# Nanobody variants against a Bacteroides AAA-type ATPase domain

An asparagine on a short helix sits in the middle of our binding site, with a glutamate and a valine nearby and a β-strand alongside. It belongs to our target, an ATPase AAA-type core domain-containing protein from Bacteroides.

Here is the target: MKTKKILILGRQGVGKTQLANLLSKALGIPITEEVECLGKLPNEEGIYTSNSIPIEVANVGLPQGFMLIHIN

And here is the starting nanobody: QVQLQESGGGLVQAGGSLRLSCAASGRTFSDFSYGWYRQAPGKEREFVATIRPSGRTEYADSVKGRFTISRDNAKNTVYLQMNSLKPEDTAVYYCAASKLYFFPNIILLNSDDVYWGQGTQVTVSS

Predicted starting complex, target first:
């Protein structure tokens, strides 16, 4: 199964943008905007980032088709 | 494969208490994060509480101080203690489990590793 939807979580400055750039180049998928909550995640291919969604909320509320990466 | 079965729902008067249970069967219980979600008629399913394998908990603002999530790894069971219940707590309550992969600086989750129970009804009367 090819993962085309990725959510990267972590505090500001933890390397989310660096990881997003690497994944975008490696997988050929676009980097999109930072999101504030799970309800604003589009059902579209892309790499999304957030510094405000708690991992505890995301780990059971992750929309179908997403891979979650949380950077400490 | 993880199968989840909720129990403990029912009818209770406002101000009362209920304890929900979520029995997990199948694969290893201790590696999973568990959570409770609820859905009232005509509304979207909303987050209530989660508990990590480490025991760390998180709660929705609307239930903080009233609800407590806990887990018993020996019994493969997750609990939600609900105190000071209000009519607006009326909903179907769902247990959910997710298999997290922990690395030194990274946590990974595929949405395919999220499992849901079938729900238990909680009704709070005035």
């Amino acid at each position: 199964m090819k993962t085309k939807k990725i959510l990267i979580l972590g505090r500001q400055g933890v390397g989310k943008t660096q990881l997003a750039n690497l994944l975008s180049k490696a997988l050929g998928i676009p980097i999109t905007e930072e999101v504030e909550c799970l309800g604003k995640l589009p059902n579209e291919e892309g790499i999304y980032t957030s510094n405000s969604i708690p991992i505890e909320v995301a780990n059971v509320g992750l929309p179908q088709g997403f891979m979650l990466i949380h950077i400490n | 494969q993880v199968q989840l079965q909720e129990s403990g729902g029912g009818l209770v008067q406002a101000g009362g208490s209920l304890r929900l249970s979520c029995a997990a069967s199948g694969r290893t219980f201790s590696d999973f994060s568990y959570g409770w979600y609820r859905q009232a008629p005509g509304k979207e399913r909303e987050f209530v509480a989660t508990i990590r394998p480490s025991g760390r908990t998180e709660y929705a603002d609307s239930v903080k101080g009233r609800f407590t999530i806990s887990r018993d790894n020996a019994k493969n069971t997750v609990y939600l203690q609900m105190n000071s219940l209000k009519p607006e707590d009326t909903a179907v309550y769902y247990c959910a489990a997710s298999k997290l992969y922990f690395f030194p600086n990274i946590i990974l989750l595929n949405s395919d590793d999220v499992y849901w129970g079938q729900g238990t009804q909680v009704t709070v009367s005035s």

Every structure and binding effect we discuss is a computational prediction, not a measurement. Numbering runs sequentially along each chain, without an antibody scheme.

At the start, the binder's CDR3 pairs with the target like an extra strand: N105, I107, L109 and S111 form backbone hydrogen bonds with target N72, H70, L68 and F66, respectively. Binder S33, S98, L100 and L109 surround our asparagine, N59, while CDR2 meets target E56. We compare each design with the best so far, which we call the reference.

1. We begin in CDR3 with I107T, which is predicted to impair binding. The isoleucine pairs its backbone with target H70. Threonine could in principle do the same, but the variant has no reliable pose, so contacts do not explain the loss.

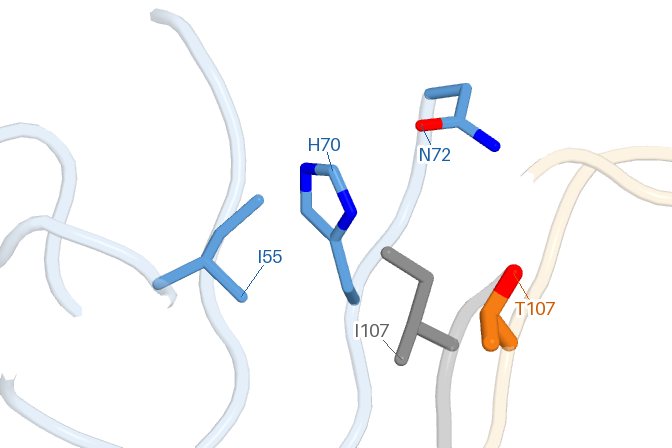
I107T beside target I55, H70 and N72, with the old side chain gray, the new one orange and target residues blue. Here and below, any dashes link polar atoms that lie close in one sampled model; a bond that most other predictions lack is treated as absent in the text.

2. I107G removes that side chain altogether, and computed binding goes down. Glycine's flexibility may loosen the stretch that pairs with target H70, although the new contacts are uncertain.

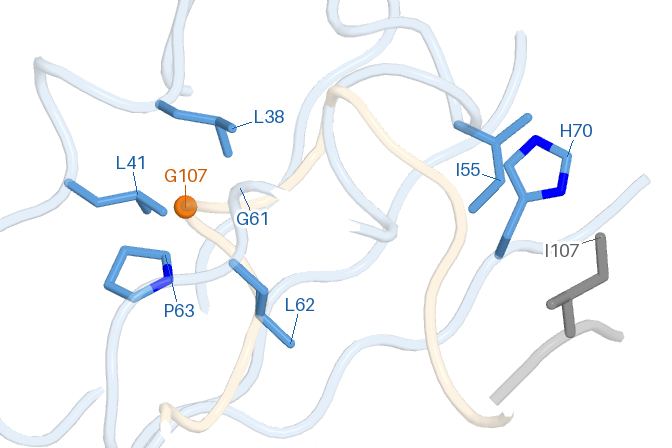
I107G laid onto the reference pose, with target I55, L62 and H70.

3. Next, S33D in CDR1 joins N105G and I106K in CDR3, giving a poorer predicted binder. In the reference, S33 hydrogen-bonds to target N59, N105 pairs with target N72, and I106 grazes the target strand. With no trustworthy pose, we cannot separate the new charges from the added flexibility.

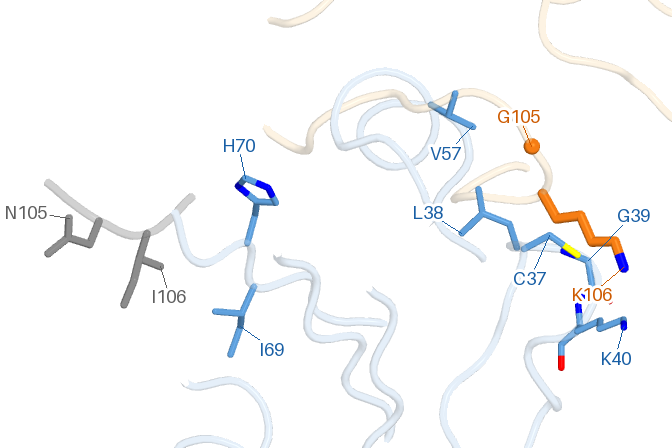
N105G and I106K laid onto the reference pose, with target V57, I69 and H70.

4. L100T, in CDR3, is predicted to be damaging. The leucine rests against target N59. A shorter, more polar threonine probably covers that residue less well, though its placement is unresolved.

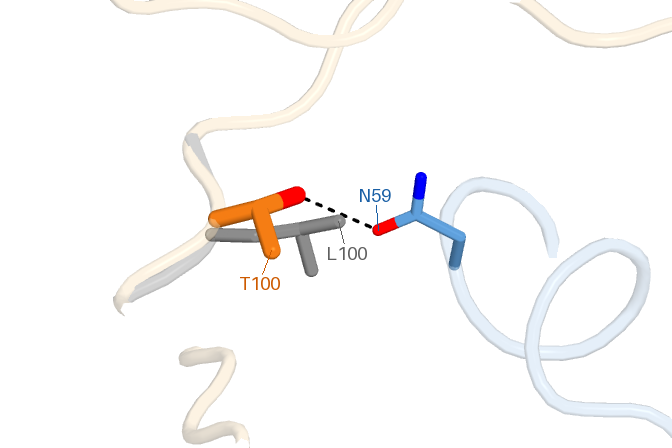
L100T beside target N59.

5. With Y34R in CDR1 and N105H and N110L in CDR3, computed binding falls. The original residues respectively brush target V60, pair with N72 and lie against M67. The variant cannot be placed with confidence, and any of the substitutions could be responsible.

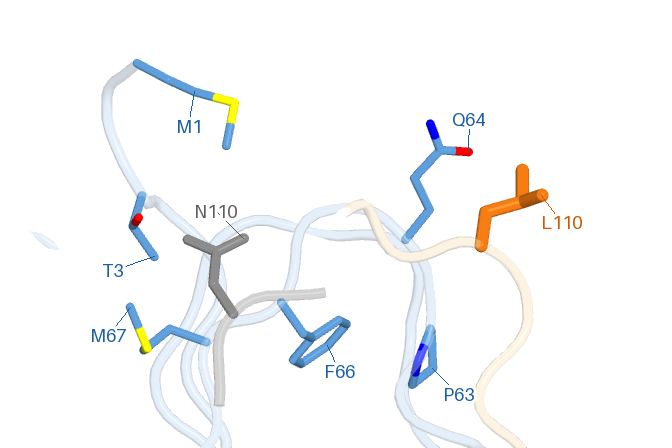
N110L laid onto the reference pose, with target T3, F66 and M67.

6. Combining L100F and N105I is predicted to impair binding. An aromatic ring replaces the leucine on target N59, and a branched hydrophobic residue replaces the asparagine paired with target N72. Either might fit poorly, but we lack a dependable structure to tell.

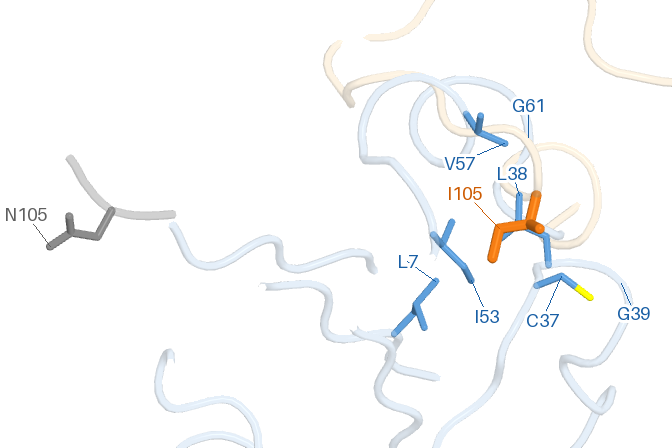
N105I laid onto the reference pose, with target I53, V57 and G61.

7. Now take R52F and R56N in CDR2, with A96N in CDR3: this is a poorer predicted binder. Both arginines form salt bridges with target E56, while A96 only skims target V60. Neutral replacements cannot keep those bridges, a plausible cost, though the pose is uncertain and no substitution is isolated.

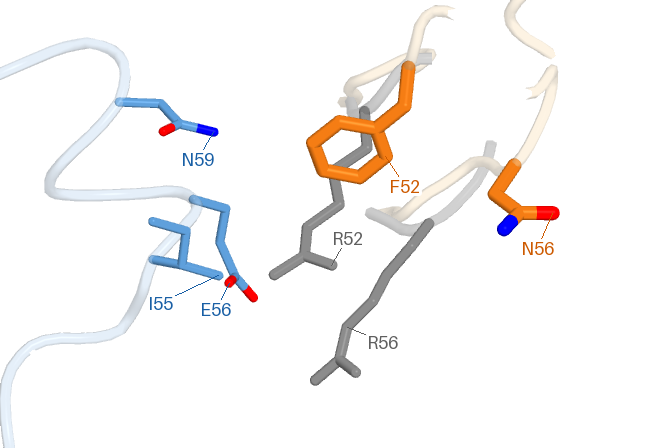
R52F and R56N beside target I55, E56 and N59.

8. S33N, I106H and I107N together send computed binding down. They alter a hydrogen-bond partner of target N59 and put polar residues beside target I69 and H70. No clear pose emerges, but the result fits the earlier losses on removing hydrophobic bulk at binder position 107.

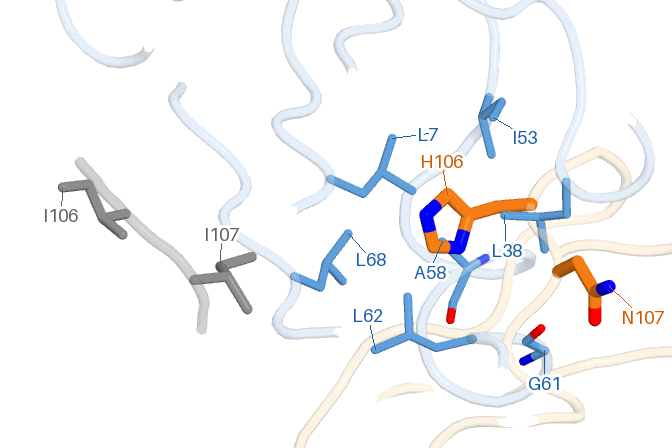
I107N and I106H laid onto the reference pose, with target A58, L62 and L68.

9. S98T, L100I and I107L, all in CDR3, are together predicted to improve binding. L107 keeps the backbone bond to target H70 and adds packing against I55 and H70. Elsewhere, binder Y37 gains a hydrogen bond to the target E56 backbone, and binder V114 settles on target V60. There are costs: T98 loses the bond to the target N59 backbone, I100 only brushes N59, and binder N110 and S111 stop packing on target M67 and F66. Leucine's fit may outweigh these, but we cannot credit it alone. This design becomes the reference.

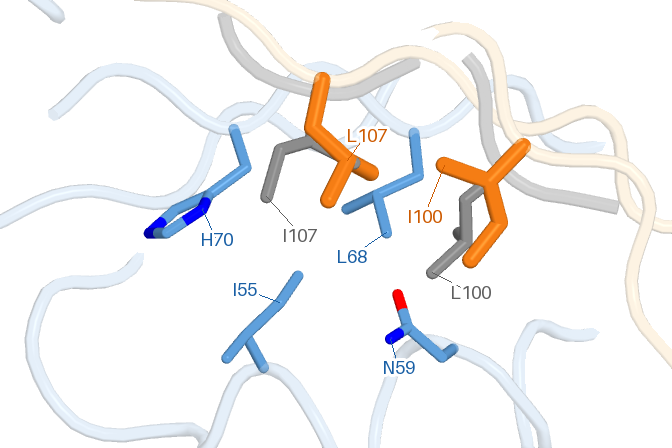
I107L and L100I beside target I55, N59, L68 and H70.

10. With L108I, D112R and V114W in CDR3, computed binding drops sharply. In the reference, L108 lies on target I69 and V114 on target V60, while D112 has no stable partner. The charge reversal or the bulky tryptophan could be disruptive, but there is no reliable pose to check.

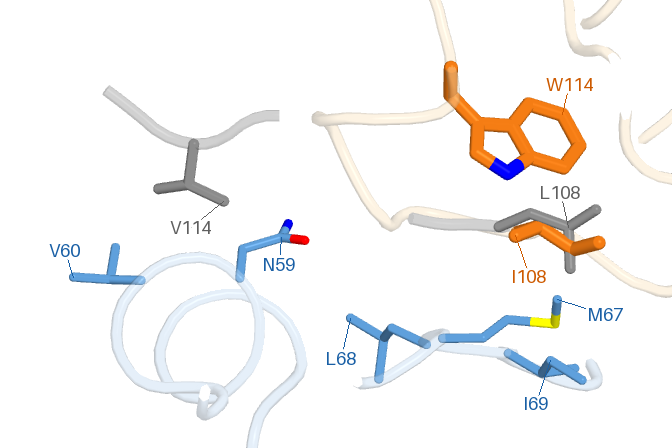
L108I and V114W beside target V60, M67 and I69.

11. Pairing N105R with L108I gives a better predicted binder. R105 keeps the backbone pairing with target N72 and adds a hydrogen bond to that residue's backbone. I108 spreads its packing from target I69 to M67 as well, suiting this nonpolar face of the strand. Its presence here suggests that D112R or V114W drives the previous loss. We carry both N105R and L108I forward.

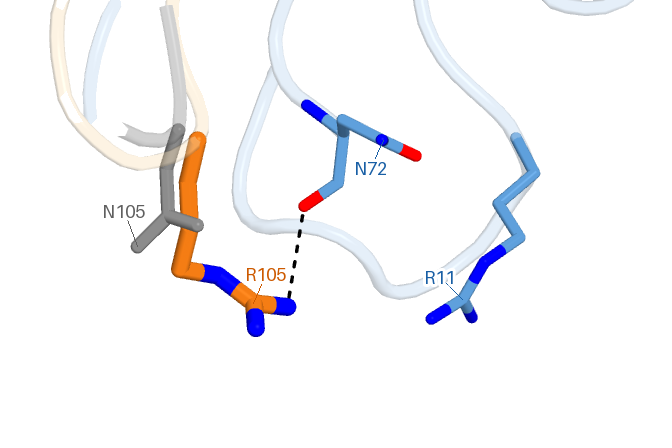
N105R beside target R11 and N72.

12. I100T is predicted to be damaging. Isoleucine touches target N59 only lightly, and threonine has no lasting target contact. Threonine has now lost to both leucine and isoleucine here, which suggests that a larger nonpolar side chain helps even when contact is light.

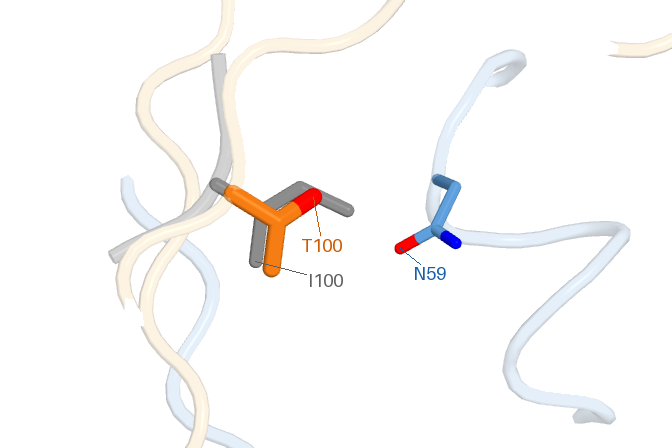
I100T beside target N59.

13. L107F with L109P makes a far poorer predicted binder. Both leucines combine packing with backbone pairing, to target H70 and L68 respectively. Proline lacks the amide hydrogen that strand pairing uses, making it the natural suspect, but the pose is unresolved and phenylalanine's bulk may contribute.

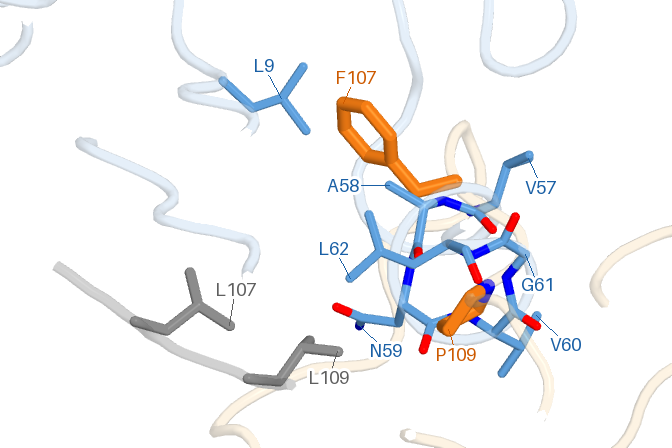
L107F and L109P laid onto the reference pose, with target N59, V60 and L62.

14. R105G is predicted to be tolerated, with binding about unchanged. Glycine loses the extra hydrogen bond to target N72 but keeps the backbone pairing. The arginine side chain therefore seems dispensable, which points to L108I as the likelier source of the gain in design 11. The reference keeps R105.

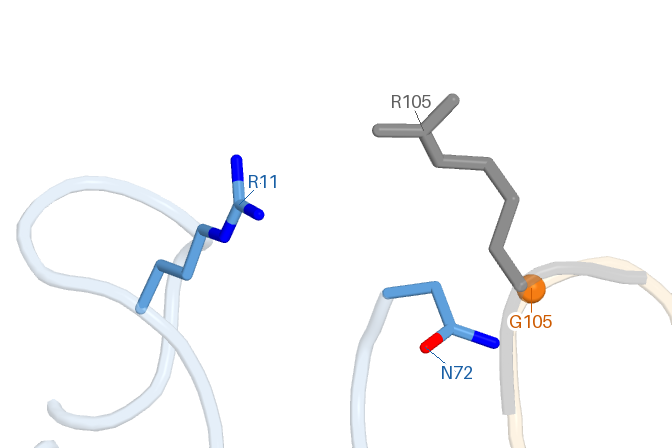
R105G beside target R11 and N72.

15. With T98L alone, computed binding goes up. Threonine merely grazes target N59 and V60, whereas leucine packs against N59, presumably thanks to its longer reach. That appears to outweigh the packing lost between binder L109 and target L68, and between binder S111 and target Q64. L98 joins the reference.

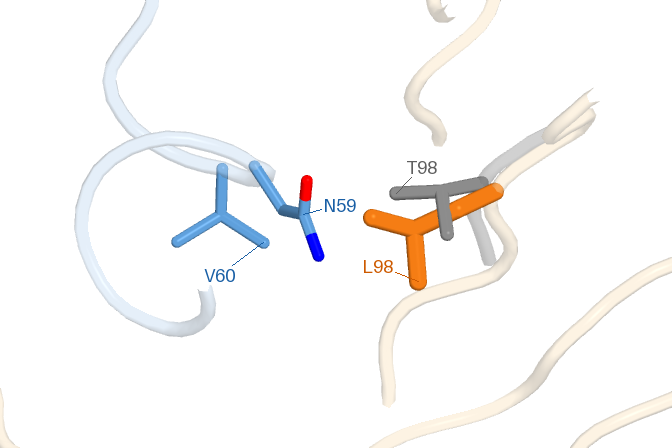
T98L beside target N59 and V60.

16. N110P is predicted to impair binding severely. Both residues touch the target only lightly, so look next door: binder S111 loses its backbone pairing with target F66, its hydrogen bond to the G65 backbone and its packing on L62. Proline's rigid ring probably pulls this end of CDR3 out of alignment.

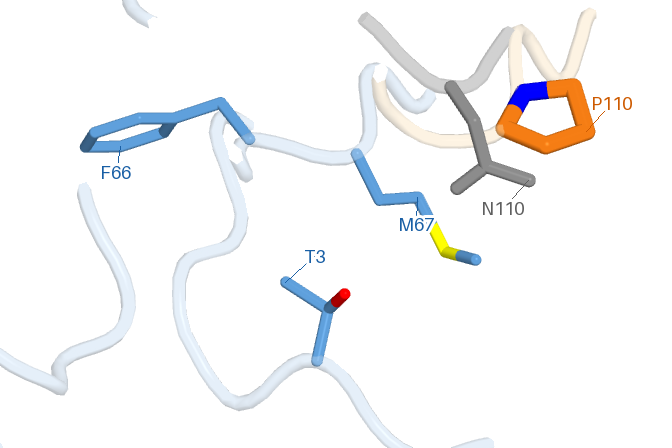
N110P beside target T3, F66 and M67.

The best of the series is design 15, which differs from the start by S98L, L100I, N105R, I107L and L108I. It is a far better predicted binder than the start, with an interface modelled at moderate confidence.

Here is its sequence: QVQLQESGGGLVQAGGSLRLSCAASGRTFSDFSYGWYRQAPGKEREFVATIRPSGRTEYADSVKGRFTISRDNAKNTVYLQMNSLKPEDTAVYYCAALKIYFFPRILILNSDDVYWGQGTQVTVSS

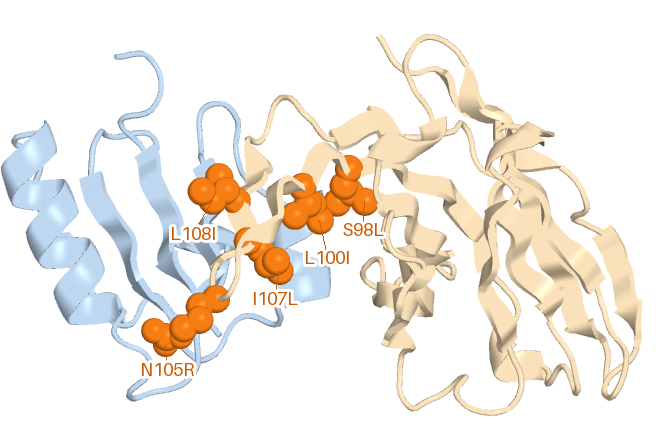
The whole final complex, with the target pale blue, the binder pale orange and side chains that differ from the start as orange spheres.

So what does this target want? The predictions favor a CDR3 whose backbone at positions 105, 107, 109 and 111 pairs with target N72, H70, L68 and F66. Along that stretch, position 105 accepts arginine or glycine, and the best design places L107 on target H70, I108 on target M67, and a small, polar S111 by the loop at target G65.

Around the helix, they favor nonpolar cover: binder leucines 98 and 109 against target N59, leucine or isoleucine at 100, and binder Y37, V114 and W116 on target V60. Framework Y37 and F47 meet target E56. The CDR2 arginines are prudent to keep, although their salt bridges are not among the final contacts.

The predictions argue against threonine at binder position 100, threonine or glycine at 107, and above all proline within the pairing stretch, clearly at 110 and probably at 109.